# Side-chain replacements in a minibinder against 5-hydroxyisourate hydrolase

The target was a bacterial 5-hydroxyisourate hydrolase, an enzyme of uric acid breakdown. The site comprised several β-strands, a helix and adjoining loops.

Target sequence: MDNHSSPITTHVLDTARGRPAAGIPVSLHLHSDGSWQELARGITNQDGKITDLLRESKLRPGRYRLTFETEIYLAQSGKPFFPEVEIVFEIHDPAQHYHVPGS

Starting 65-residue minibinder: PKKKFAPKSSEVTKDKDGNYTGIITLADPSNEEQLEQTMPIKIKSEESAKEFMKQLLWGVELPAQ

A model of the two together, with the target as the first chain:
Amino acid sequence: MDNHSSPITTHVLDTARGRPAAGIPVSLHLHSDGSWQELARGITNQDGKITDLLRESKLRPGRYRLTFETEIYLAQSGKPFFPEVEIVFEIHDPAQHYHVPGS
Amino acid sequence: PKKKFAPKSSEVTKDKDGNYTGIITLADPSNEEQLEQTMPIKIKSEESAKEFMKQLLWGVELPAQ
Repeated sequence: MDNHSSPITTHVLDTARGRPAAGIPVSLHLHSDGSWQELARGITNQDGKITDLLRESKLRPGRYRLTFETEIYLAQSGKPFFPEVEIVFEIHDPAQHYHVPGS
Repeated sequence: PKKKFAPKSSEVTKDKDGNYTGIITLADPSNEEQLEQTMPIKIKSEESAKEFMKQLLWGVELPAQ
């Protein structure tokens, strides 16, 4: 049983230094009614991971956006001109074989 | 039972507005499924965009579909 039960997790590696990118703020949004609604936010840990972004284990199908505020991380290394990064992805039916008996 | 999408490749392309955009291909190596995501990195310098793409790599873990 997964005690922190986040259905979406992410991690960031600092490949220039060969180590995890700790301290990056991350937010998660769901597209709803023509706009983005924030579901959660967190900060990458010492392993460069966020494993508890959502406290709920339910994840409905939809269009999601992860936003990484990389400018803050890079400002710590003196490079404040880097932008934020957005990753948009689709979640389909969580169970591939899931099929509501029609009706 | 999460799918782990990890970086497979990346590249930088110039869009029509003169901004550089990162393209990241994430792959789930357990079943060779791939996701291609265009990351709108609003950077006007090719050198800065390439440097950014070298510095940080991303992984996303999603529920099994």

All structures and binding outcomes were computed, not measured. Each variant was compared with the reference, the best design up to that point. The first reference was the starting design, which the model could not place reliably on the target.

## L57P

Proline replaced Leu57, a residue of unknown contacts in the binder's fourth strand. The variant was predicted to bind more weakly and was dropped. Its placement was also uncertain, but proline lacks a backbone NH and may have disrupted the strand.

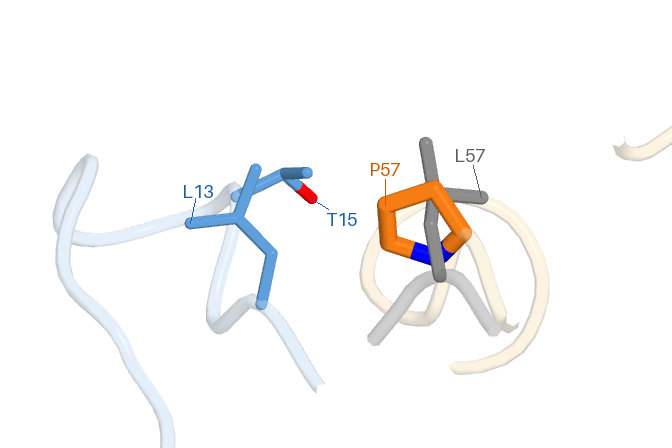
L57P with target Leu13 and Thr15; close-ups show the old side chain gray, the new one orange and target residues blue. Only one of the repeated predictions is pictured each time, with dashes for its possible hydrogen bonds; the text follows the consensus of the predictions, so the two can differ.

## Q37F

Binder Gln37, in the third strand and also without defined partners, became phenylalanine. By the model, binding was less likely, so glutamine stayed. No dependable structure emerged to explain why.

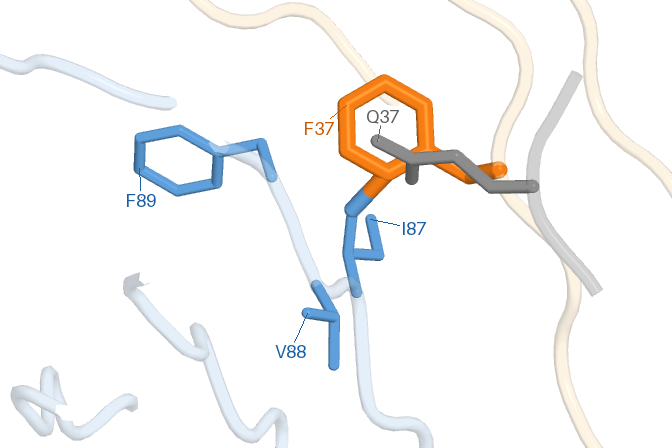
Q37F with target Ile87, Val88 and Phe89.

## E61N

Neutral asparagine replaced binder Glu61, another fourth-strand residue with undetermined contacts. Predicted binding weakened, and the starting design remained the reference. The complex was again too uncertain to interpret.

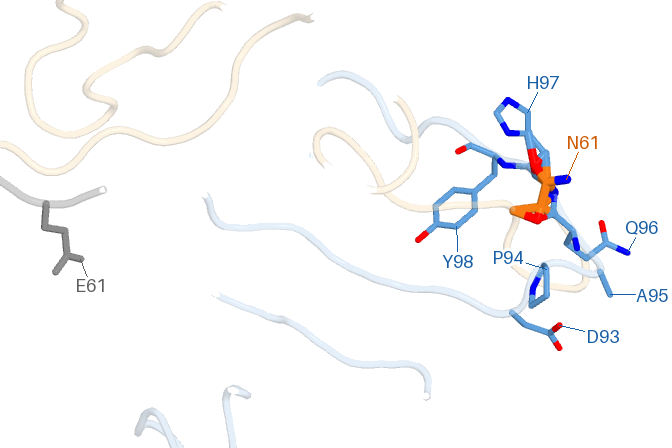
E61N near target Asp93 to Tyr98, with the old binder superimposed on the new pose.

## W58I/G59V

Binder Trp58 and Gly59, fourth-strand neighbours without established contacts, became isoleucine and valine. This variant was predicted to bind far more tightly and became the reference.

The binder now had a defined position. Ile58 rested against target Val12, Phe68 and Val85, while the Val59 backbone hydrogen-bonded to target Thr10 and His11. Both new residues are β-branched and favor extended backbones, which probably helped the strands pair, although this variant did not separate their contributions.

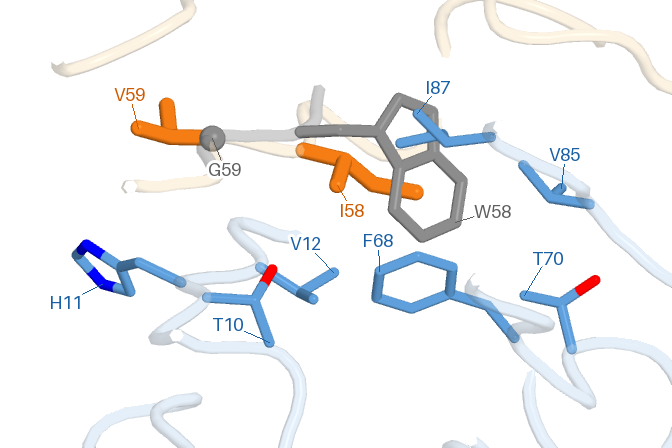
W58I/G59V with target Thr10, His11, Val12, Phe68 and Val85.

## T38D/Q55N

Aspartate replaced binder Thr38, whose backbone paired with target Glu86. Asparagine replaced Gln55 in the binder's helix, which hydrogen-bonded to target Thr15 and touched Leu74. The pair weakened predicted binding and was not kept. The backbone bonds survived, but the shorter Asn55 no longer reached Leu74. That loss, or an added negative charge near Glu86, may have been responsible.

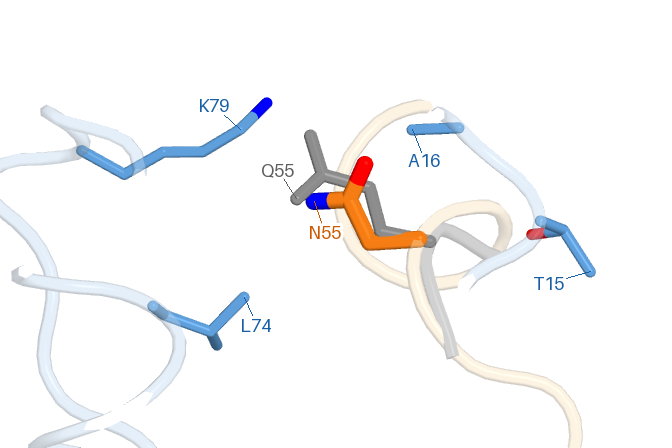
Q55N with target Thr15, Ala16 and Leu74.

## Q37R

Binder Gln37, which lay against target Val85 and Ile87, became arginine. The model rated binding far less likely, and the reference stood. Arginine kept both contacts, but the neighbouring backbone bond from binder Thr38 to target Glu86 disappeared. A long, charged side chain on this hydrophobic patch may have disturbed strand pairing.

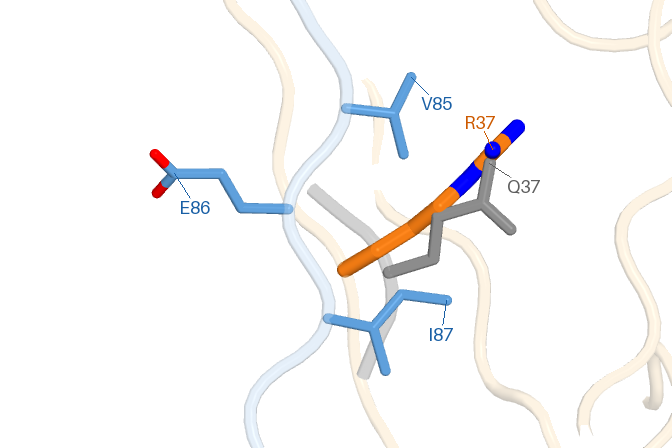
Q37R with target Val85, Glu86 and Ile87.

## L26Y/L56Y

Tyrosines replaced binder Leu26, which touched target Ile87, and Leu56, which sat among target Val12, Asp14, Thr70, Tyr73 and Leu74. Much weaker binding was predicted, so both leucines stayed. Tyr26 still met Ile87, whereas Tyr56 left Tyr73 and Leu74 for target Ala21, Ile72 and a hydrogen bond to the Glu71 backbone. This rearrangement suggested a poor fit for the larger ring, though Tyr26 could also have contributed.

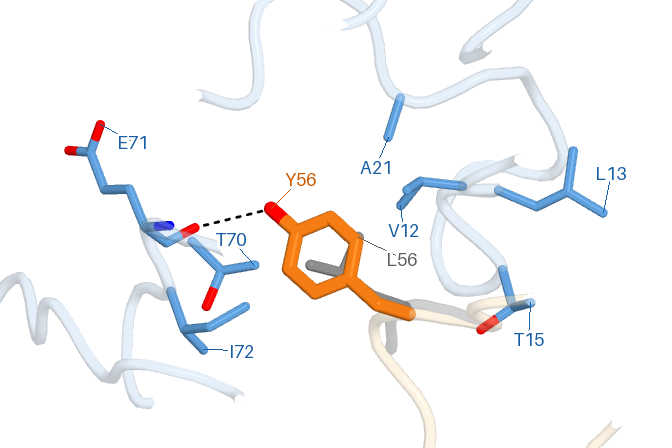
L56Y with target Val12, Ala21, Thr70, Glu71 and Ile72.

## L26F/P63L

Binder Leu26, beside target Ile87, became phenylalanine, and binder Pro63, against target Pro7 and Leu59, became leucine. The variant was far less likely to bind, by the model, and was discarded. It could not be positioned reliably. Extra bulk at position 26 and the loss of proline's rigidity were both plausible causes.

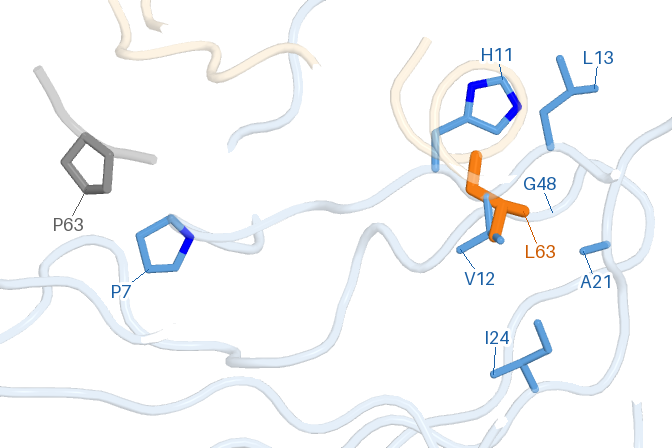
P63L near target Pro7, His11 and Leu13, with the variant superimposed on the earlier design's pose.

## S48E/E61H

Glutamate replaced Ser48, a binder helix residue with no persistent target contact. Histidine replaced binder Glu61, which hydrogen-bonded to target Thr9. Predicted binding tightened, and both replacements were carried forward.

His61 preserved the Thr9 bonds, and Glu48 found no lasting partner. Elsewhere, binder Lys42 gained a salt bridge to target Glu71, a backbone bond to Phe81 and contact with Pro83, while binder Phe52 left target Leu74 and Phe82. The benefit may have been indirect and could not be assigned to either replacement.

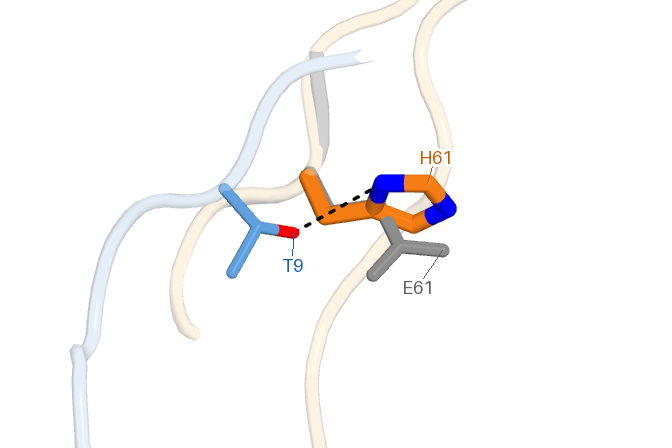
E61H with target Thr9.

## T38E/L62A

Binder Thr38, paired with target Glu86, became glutamate, and binder Leu62, against target Ile8 and Phe89, became alanine. Modelled binding was far weaker, leaving the reference unchanged. No trustworthy complex was obtained. Alanine probably left a hydrophobic patch uncovered, and Glu38 may have repelled Glu86.

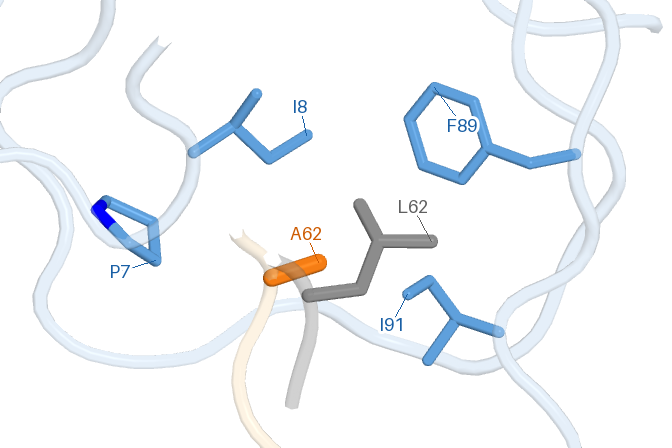
L62A with target Ile8 and Phe89.

## Q55E

Glutamate replaced binder Gln55, which in this reference bonded to target Thr15 and touched Ala16 and Leu74. Binding became much less likely in the model, and glutamine was retained. Glu55 kept only the backbone bonds, and adjacent Leu56 lost target Val12 and Phe82. Since glutamate and glutamine are similar in size, the charge probably suited these nonpolar surroundings poorly.

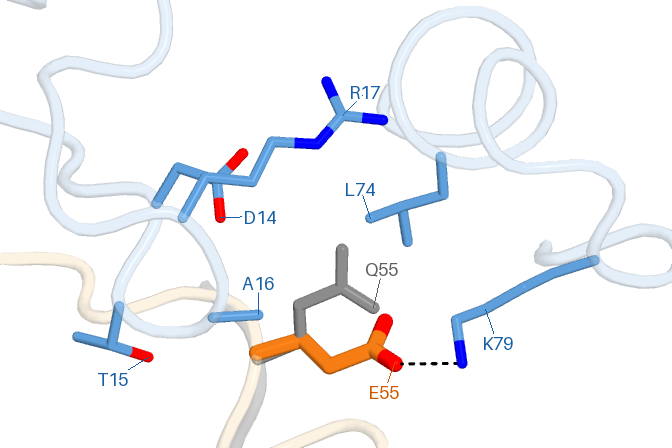
Q55E with target Asp14, Thr15, Ala16 and Leu74.

## I58W

Binder Ile58, in contact with target Val12, Phe68 and Val85, was returned to tryptophan. The variant was predicted to bind far more weakly and was set aside. Tryptophan touched the same residues, but binder Leu26, Met39 and Lys42 lost contacts with target Ile87, Phe82 and Glu71, respectively. Its bulk may have wedged the surfaces apart. With Val59 unchanged, this comparison showed that Ile58 mattered in itself.

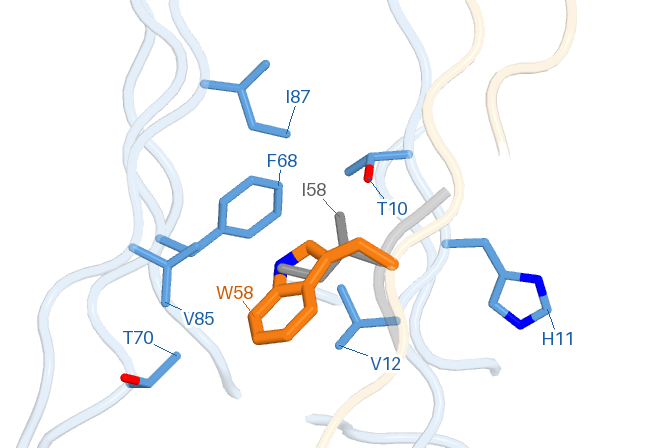
I58W with target Val12, Phe68 and Val85.

## P63T

Threonine replaced binder Pro63, which rested on target Pro7 and Leu59. Computed binding weakened sharply, so proline stayed. Thr63 added a backbone bond to Pro7 but lost Leu59, and binder Lys2 separated from target Ser6 and Pro7. The extra bond apparently did not compensate for the ring's packing and rigidity.

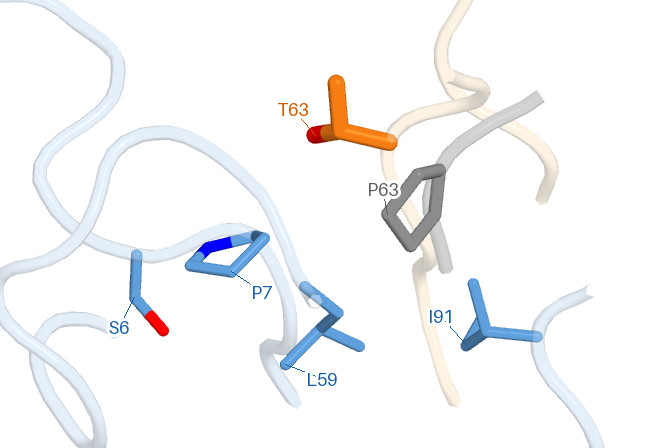
P63T with target Ser6, Pro7 and Leu59.

## I43A

Ile43, a binder loop residue touching target Phe81, was shortened to alanine. The model rated this variant more likely to bind, and it became the reference. Ala43 made no lasting target contact, binder Lys42 lost target Glu71 and Pro83, and binder Gln55 lost target Ala16. These losses did not explain the improvement.

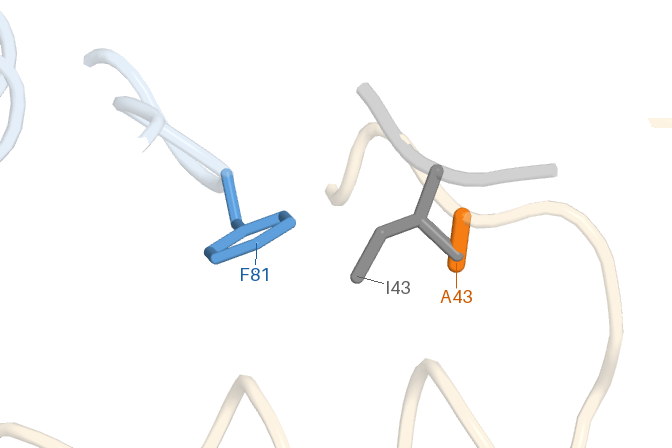
I43A with target Phe81.

## Q65S

Serine replaced the binder's terminal Gln65, which touched target Ile91 and hydrogen-bonded to the backbones of Glu90 and His92. Predicted binding was essentially unchanged, and the reference was kept. Serine maintained none of those contacts, suggesting that they contributed little at a presumably mobile chain end.

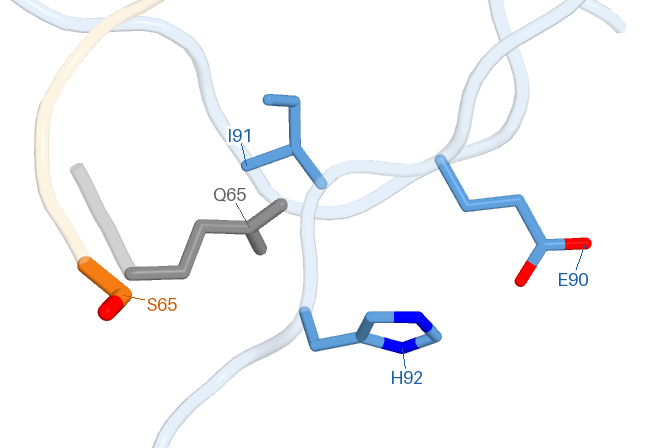
Q65S with target Glu90, Ile91 and His92.

## F52I

Phe52, which met target Phe81 from the binder's helix, became isoleucine. By the model, the variant was about as likely to bind, and it was not adopted. Ile52 touched target Pro80, Phe81 and Phe82. Either hydrophobic side chain seemed adequate beside this loop.

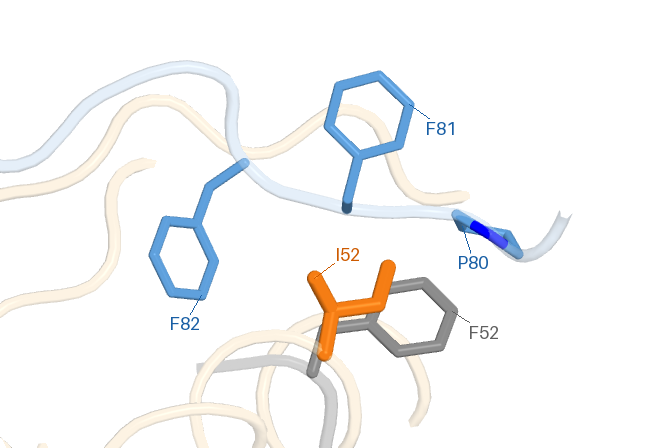
F52I with target Pro80, Phe81 and Phe82.

## L56M/L62Q

Methionine replaced binder Leu56, surrounded by target Val12, Asp14, Thr70, Tyr73, Leu74 and Phe82. Glutamine replaced binder Leu62, which touched target Ile8 and Phe89. Far weaker binding was predicted, and the pair was rejected. The binder's placement became uncertain. A polar amide on a hydrophobic patch was a likely cause, although the more flexible methionine could not be excluded.

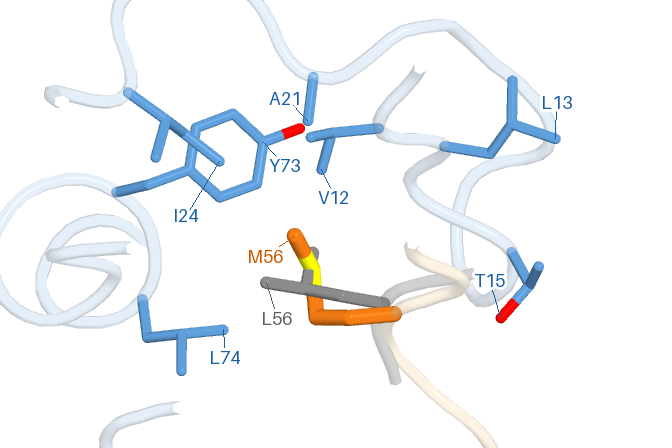
L56M with target Val12, Tyr73 and Leu74.

## The best design and what the predictions favor

The best design carried I43A/S48E/W58I/G59V/E61H. It had a confidently modelled interface and was predicted to bind far more tightly than the starting design.

Final sequence: PKKKFAPKSSEVTKDKDGNYTGIITLADPSNEEQLEQTMPIKAKSEEEAKEFMKQLLIVVHLPAQ

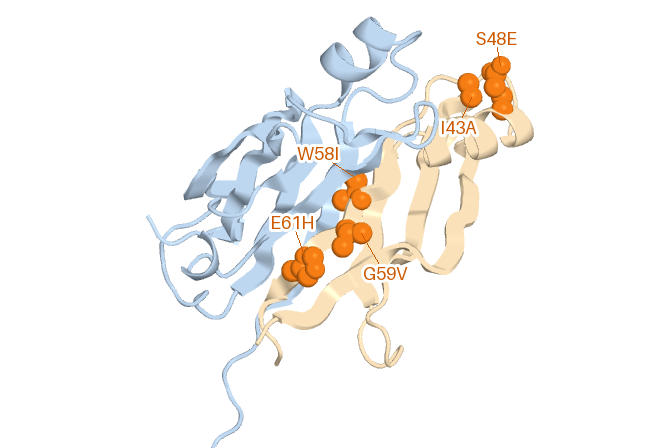
The final complex, with the target pale blue, the binder pale orange and side chains that differ from the start as orange spheres.

The predictions favored a binder that paired backbones with two stretches of the target: its fourth strand with Thr9 to Leu13, and its third strand and following loop with Glu86 and Phe81. Medium-sized hydrophobic side chains carried much of the packing. The clearest preferences were binder Ile58 against target Val12, Phe68 and Val85, and binder Pro63 against target Pro7 and Leu59. Neutral glutamine was preferred at binder positions 37 and 55. Binder Leu26, Thr38, Glu48, Leu56, Val59, His61 and Leu62 were also favored, but only on evidence from paired replacements. Alanine suited position 43, while positions 52 and 65 tolerated the alternatives tried.

The predictions argued against tryptophan at binder position 58, proline at 57, asparagine at 61, threonine at 63, arginine or phenylalanine at 37 and glutamate at 55. Less directly, they disfavored aromatic rings at 26 and 56, acidic residues at 38, and small or polar residues at 62.